The DUF5348 domain-containing protein from Oscillibacter poses a mixed chemical problem. Its binding site sets nonpolar side chains, including proline, methionine and tryptophan, among loops with polar backbone groups, so a binder has to cover greasy surface without stranding hydrogen-bonding partners. The structures and binding effects described here were all computed, not measured.

Target sequence: MREGILIPDMQSGRADIHFSSDDCYGGLHCGTTMDIWLNEQWVPTRIEMDSRGWFLVGVQIETLWGQRVRIRW

Starting nanobody (VHH), numbered sequentially along the chain: QVQLVESGGGSVQAGGSLRLSCAASGSSYIILAMGWYRQAPGKQRELVAAIFNESITYYADFVKGRFTISRDNAKNTVYLQMNSLKPEDTAVYYCKALAVSKSNLNPLDGYWGQGTQVTVSS

The two are predicted to dock like this:
Amino acid sequence: MREGILIPDMQSGRADIHFSSDDCYGGLHCGTTMDIWLNEQWVPTRIEMDSRGWFLVGVQIETLWGQRVRIRW
Amino acid sequence: QVQLVESGGGSVQAGGSLRLSCAASGSSYIILAMGWYRQAPGKQRELVAAIFNESITYYADFVKGRFTISRDNAKNTVYLQMNSLKPEDTAVYYCKALAVSKSNLNPLDGYWGQGTQVTVSS
């Protein structure tokens, strides 16, 4: 599992994960699973997209951008 | 609803430096990321550098440590310090911002500046 920060990709506006330096996941797909750091624990979730934009399924957060996540890579 | 105003372009000799600035304005939006693109005549526009908040940075390979992006979130202003400039850096440089509305954090919208000319002579 690699930890990173959920960021928008500048060129496409798609979701991506910044790991370190110039190292990113390389563009997330709908259905990609990950953990989000909430309330001092890792919570399993999945990223999806609808007409309102990108979101994380089953978690209560104001925005996905800038959130600490980890993903199997 | 987000307006971007670039400044700092101009002409310089090879080996010289320029500092570009881009100020974002707009009261209904949160600016998540800002960055710089460039386009030379007859070429495709290409990403130069980007910054998320004030710390997560990206640089294109051709930058090779010559450029530094930075951002002042309090001023909604992004900077590009360009050192060791080469004639091949000659292009129009465009500021881009990615933002969300304060009332709806979806969708993510992109905004562009008008561009500023950078000319590097040998």

At the start, binder Tyr37, Ala50, Lys96 and Leu98 surrounded target Met10. Binder Leu32 and Phe52 lay against target Trp65, while Leu105 and Leu108 in the CDR3 loop reached target Glu62, Thr63 and Pro8. Each candidate was made from the best design so far and compared with it.

## Candidate 1: M34W

Predicted affinity was higher with M34W, and the mutation was carried forward. In CDR1, both methionine and tryptophan only grazed target Met10, so the contacts did not explain the gain. The larger hydrophobic side chain may have supported the loop from within the nanobody.

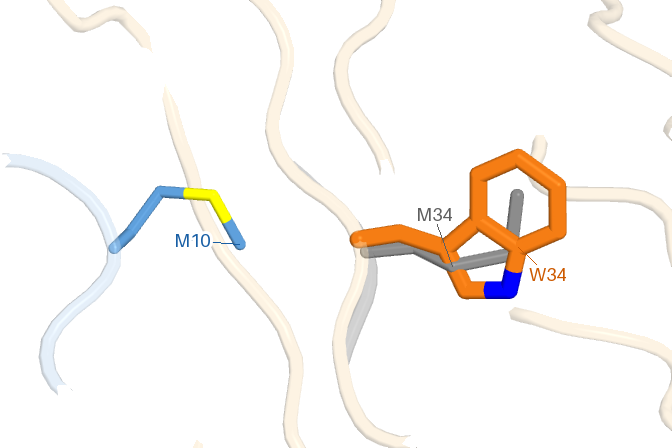
M34W is shown near target Met10, with the old side chain gray, the new one orange and the target blue. Dashes in these pictures mark polar contacts in a single prediction; the text counts only contacts that most of the models share.

## Candidate 2: L32F+A33N

L32F+A33N sharply reduced predicted binding and was dropped. Binder Leu32 had rested on target Trp65, with its CDR1 neighbor Ala33 at the fringe of target Pro8 and Met10. The variant could not be placed reliably. Extra bulk or a polar amide may have suited this nonpolar patch poorly, but the effects could not be separated.

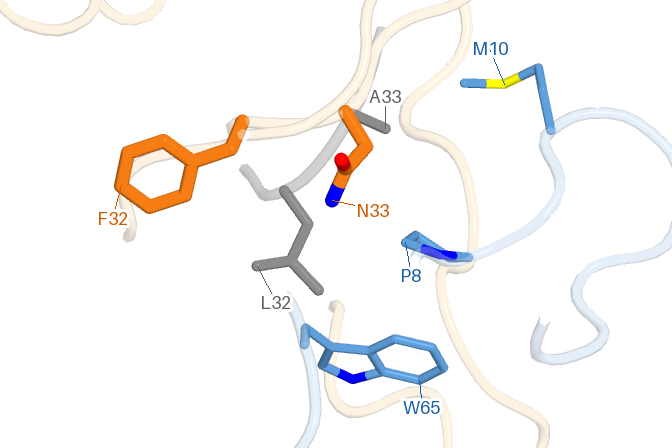
L32F+A33N is overlaid on the earlier pose beside target Pro8, Met10 and Trp65.

## Candidate 3: G35D+I56L

With G35D+I56L, predicted affinity was much lower, and neither mutation was kept. Binder Gly35 had lain just within reach of target Met10, and Ile56 in CDR2 had covered target Ile5, Ile7 and His18. No dependable complex emerged. Burying a charge in glycine's small space was a plausible cause, although the reshaped side chain at 56 could also have contributed.

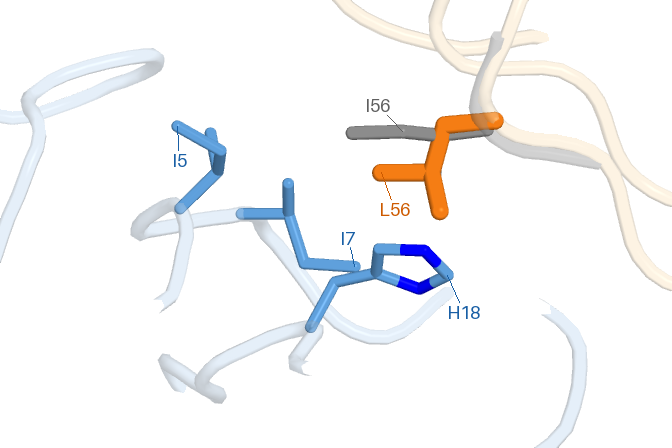
I56L is superimposed on the earlier pose with target Ile5, Ile7 and His18.

## Candidate 4: W34N+G35P

W34N+G35P was expected to hurt binding severely and was discarded. Both binder residues had made only marginal contact with target Met10, and the variant's placement was uncertain. Losing a large hydrophobic group, or restricting the backbone with proline, may have disturbed the structure beneath CDR1.

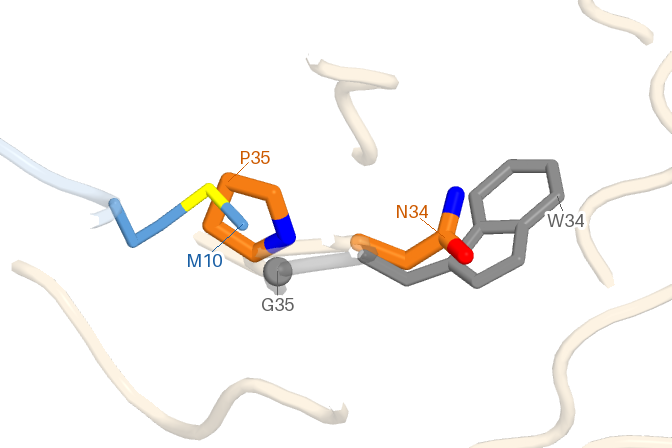
W34N+G35P is laid onto the earlier pose near target Met10.

## Candidate 5: S55Y+N106H

Predicted binding fell steeply with S55Y+N106H, which was set aside. Binder Ser55 had skimmed target His18, while Asn106 in CDR3 had sat loosely between target residues 52–54 and 62–65. Either new ring might have crowded its surroundings, but without a trustworthy bound arrangement the cause remained open.

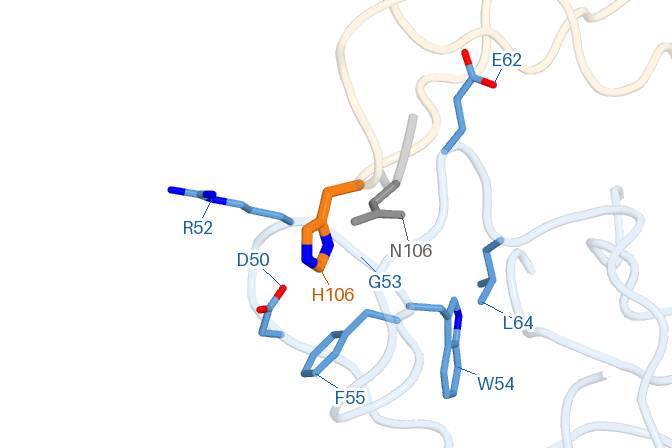
N106H is shown among target residues including Arg52, Trp54, Glu62 and Leu64.

## Candidate 6: A33V+P107K

A33V+P107K improved predicted binding, and both mutations joined M34W. Binder Val33 packed against target Pro8 and Met10, which alanine had scarcely reached. In CDR3, Pro107 had contacted target Arg52, whereas Lys107 lay against Gly53. Elsewhere, binder Leu32 gained contact with target Pro8, binder Asn104 hydrogen-bonded to the target's Arg52 backbone, and the backbone of binder Leu105 bonded to target Trp65.

Valine may have filled a nonpolar gap, and removing proline may have let CDR3 settle closer. Neither mutation was tested alone, so the credit belonged to the pair.

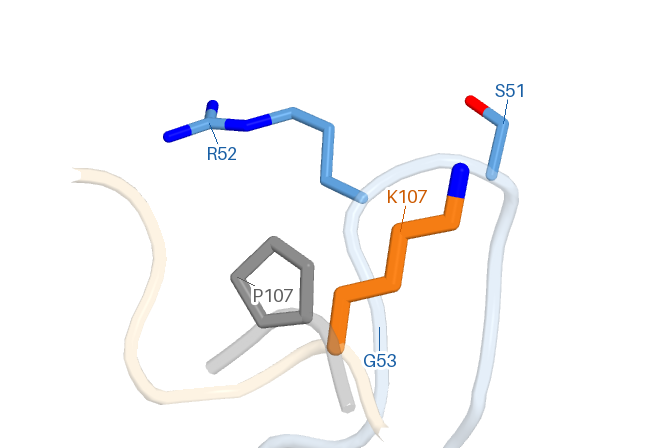
P107K appears beside target Ser51, Arg52 and Gly53.

## Candidate 7: L32A

L32A lowered predicted affinity, so leucine stayed. Binder Leu32 had bridged target Pro8 and Trp65, but alanine only brushed Pro8. Binder Leu98 also lost its contact with that proline, although binder Phe52 gained one with target Trp65. A methyl group was probably too short to cover this patch.

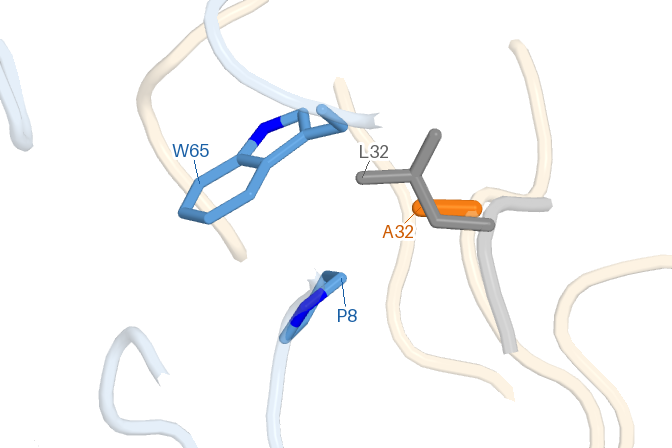
L32A is shown with target Pro8 and Trp65.

## Candidate 8: N106L

Predicted binding was reduced by N106L, and asparagine was retained. The main-chain hydrogen bond to target Trp54 survived, but packing shifted from target Leu64 to Gly53. Binder Leu105 and Lys107 lost their contacts with target Thr63 and Gly53, respectively. Leucine may have displaced the loop in a space better suited to a small polar amide.

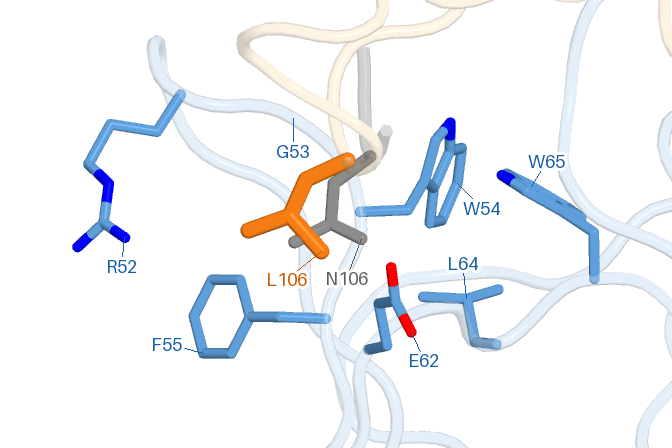
N106L is drawn with nearby target residues including Gly53, Trp54 and Leu64.

## Candidate 9: L108F

L108F was expected to help binding and became part of the best design so far. Binder Phe108 kept leucine's contacts with target Pro8, Trp54 and Trp65 and extended to Gly13 and Arg14. The broader aromatic ring probably filled this tryptophan-lined surface more fully.

Binder Asn106 and Lys107 also gained hydrogen bonds to the backbones of target Glu62 and Ser51, respectively. Binder Phe52 picked up contact with target Trp65, while binder Ala50 lost touch with target Met10.

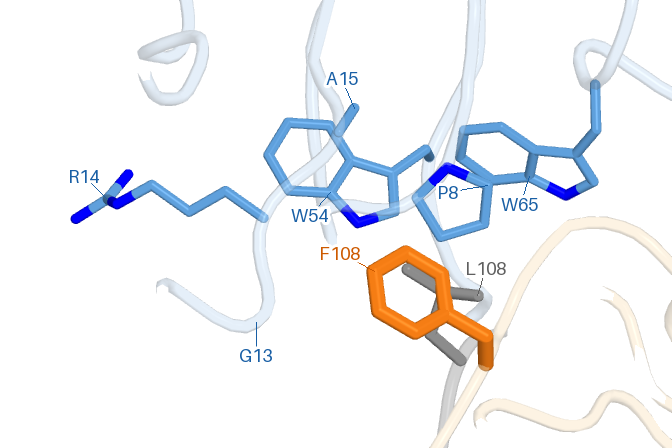
L108F is shown amid target Pro8, Gly13, Arg14, Ala15, Trp54 and Trp65.

## Candidate 10: Y58G

Y58G left predicted binding essentially unchanged and was not adopted. Tyr58 in CDR2 had made no persistent target contact, and glycine only approached target Asp22. The ring apparently contributed little to the interface.

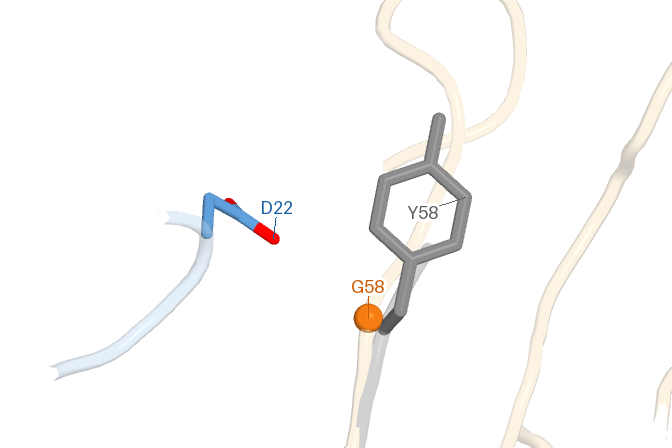
Y58G appears near target Asp22.

## Candidate 11: Y58H

Predicted affinity was about the same with Y58H, so tyrosine remained. Histidine made glancing contact with target Asp22 where tyrosine had no steady partner, seemingly too little for a useful polar interaction.

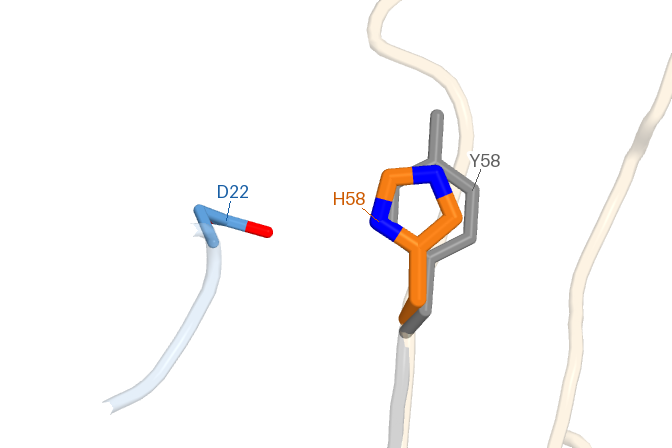
Y58H is drawn alongside target Asp22.

## Candidate 12: Y58F

Y58F was expected neither to help nor to hurt and was not kept. Neither ring engaged the target consistently, which suggested that the tyrosine hydroxyl was dispensable.

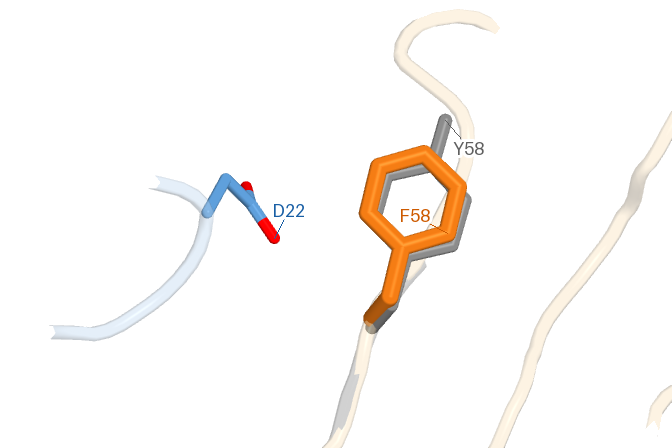
Y58F is shown with target Asp22.

## Candidate 13: W34E

W34E gave lower predicted affinity, and tryptophan was preserved. Contact with target Met10 stayed marginal, but binder Ile56 and Lys107 lost their packing against target Ile7 and Ser51, respectively. An indirect effect seemed likely: a charge in place of hydrophobic bulk may have unsettled the support for the binding loops.

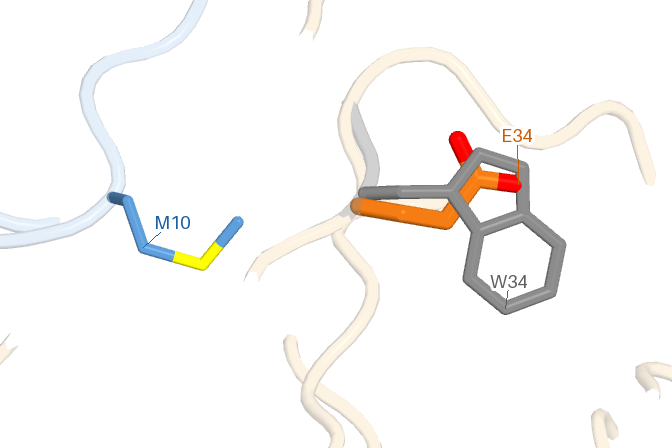
W34E appears next to target Met10.

## Candidate 14: L32I

Predicted binding held steady with L32I, which was not carried forward. Isoleucine spanned target Pro8 and Trp65 as leucine had. Binder Asn106 gained contact with target Thr63, while binder Phe52 and Lys107 lost packing against target Pro8 and Ser51, respectively. Taken with L32A, this suggested that nonpolar reach mattered more than branching.

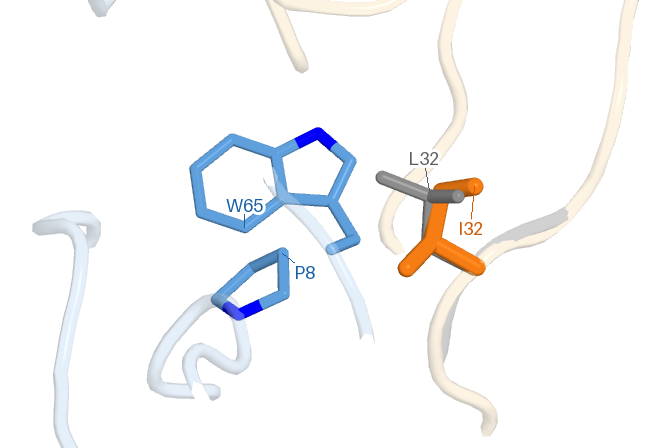
L32I is drawn beside target Pro8 and Trp65.

## Candidate 15: Y58W

Y58W made little difference to predicted affinity and was passed over. Tyrosine had lacked a lasting contact, and even the larger tryptophan only grazed target Ser21, consistent with a position outside the main interface.

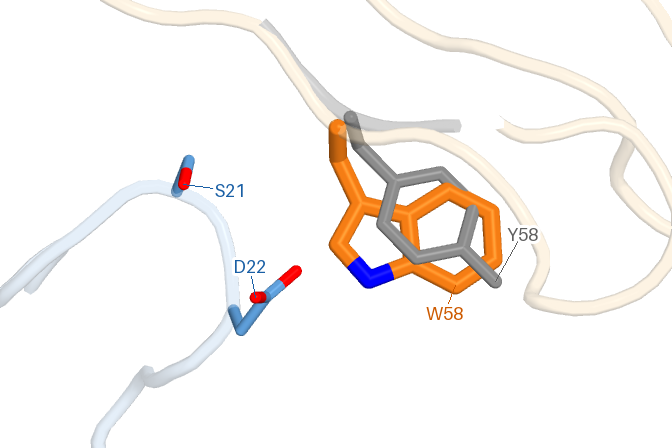
Y58W is shown near target Ser21 and Asp22.

## Candidate 16: N104D

With N104D, predicted binding was roughly unchanged, and asparagine stayed. The hydrogen bond to the target's Arg52 backbone gave way to a faint contact, while packing against target Thr63 passed from binder Leu105 to Asn106. That bond may have been worth little, or attraction between aspartate and arginine may have offset its loss.

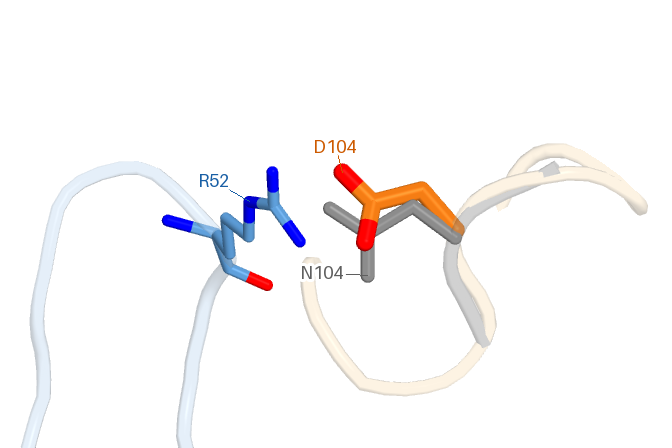
N104D appears with target Arg52.

## Candidate 17: L98N

L98N greatly reduced predicted binding and was rejected. Leu98 in CDR3 had covered target Pro8 and Met10. Asparagine still met Met10 and hydrogen-bonded to the target's Asp9 backbone, but no longer packed against Pro8. Binder Ile56 and Lys107 also lost packing against target Ile7 and Ser51, respectively. The new bond probably could not repay the lost hydrophobic contact and the cost of stripping water from an amide.

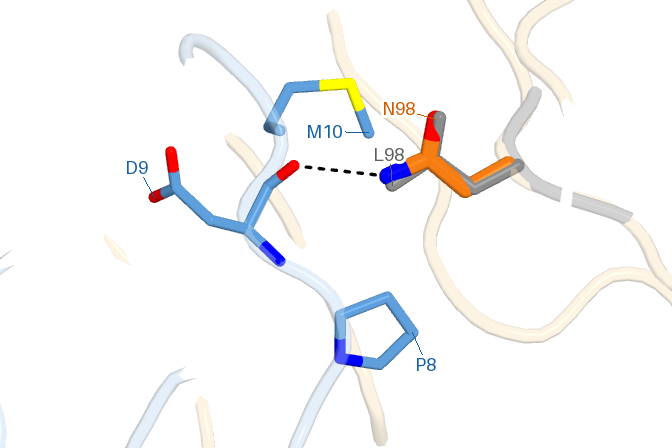
L98N is shown with target Pro8, Asp9 and Met10.

## The resulting design

The best design overall carried A33V+M34W+P107K+L108F. Its predicted affinity was much higher than that of the starting nanobody, and its interface was modelled with confidence.

Final sequence: QVQLVESGGGSVQAGGSLRLSCAASGSSYIILVWGWYRQAPGKQRELVAAIFNESITYYADFVKGRFTISRDNAKNTVYLQMNSLKPEDTAVYYCKALAVSKSNLNKFDGYWGQGTQVTVSS

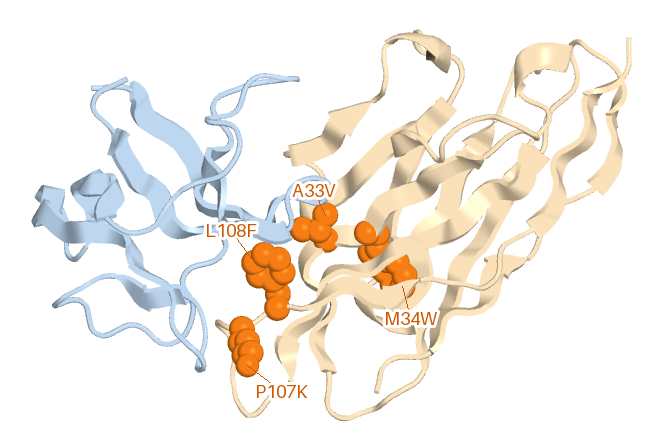
The final complex is shown with the target pale blue, the binder pale orange and the side chains that differ from the start as orange spheres.

## What this target wants

The predictions favored nonpolar cover over target Pro8, Met10 and Trp65: leucine or isoleucine at binder position 32, leucine at 98 and phenylalanine at 108. Binder Phe52 and Ile56 extended that cover toward target Ile7, and binder Tyr37 and Lys96 flanked target Met10, though none of these was probed alone. Tryptophan was preferred at binder position 34, probably as structural support, and Val33 and Lys107 were favored as a pair.

Binder residues 104–107 supplied hydrogen bonds, largely to the target's backbone, with asparagine preferred over leucine at 106. Position 58 tolerated every replacement tried, and 104 accepted aspartate, all without predicted gain. The predictions argued against shortening binder residue 32, placing an acid at 34 or making 98 polar. They also advised caution over replacing Gly35 or adding rings at 32, 55 and 106, although those losses arose only in paired mutations.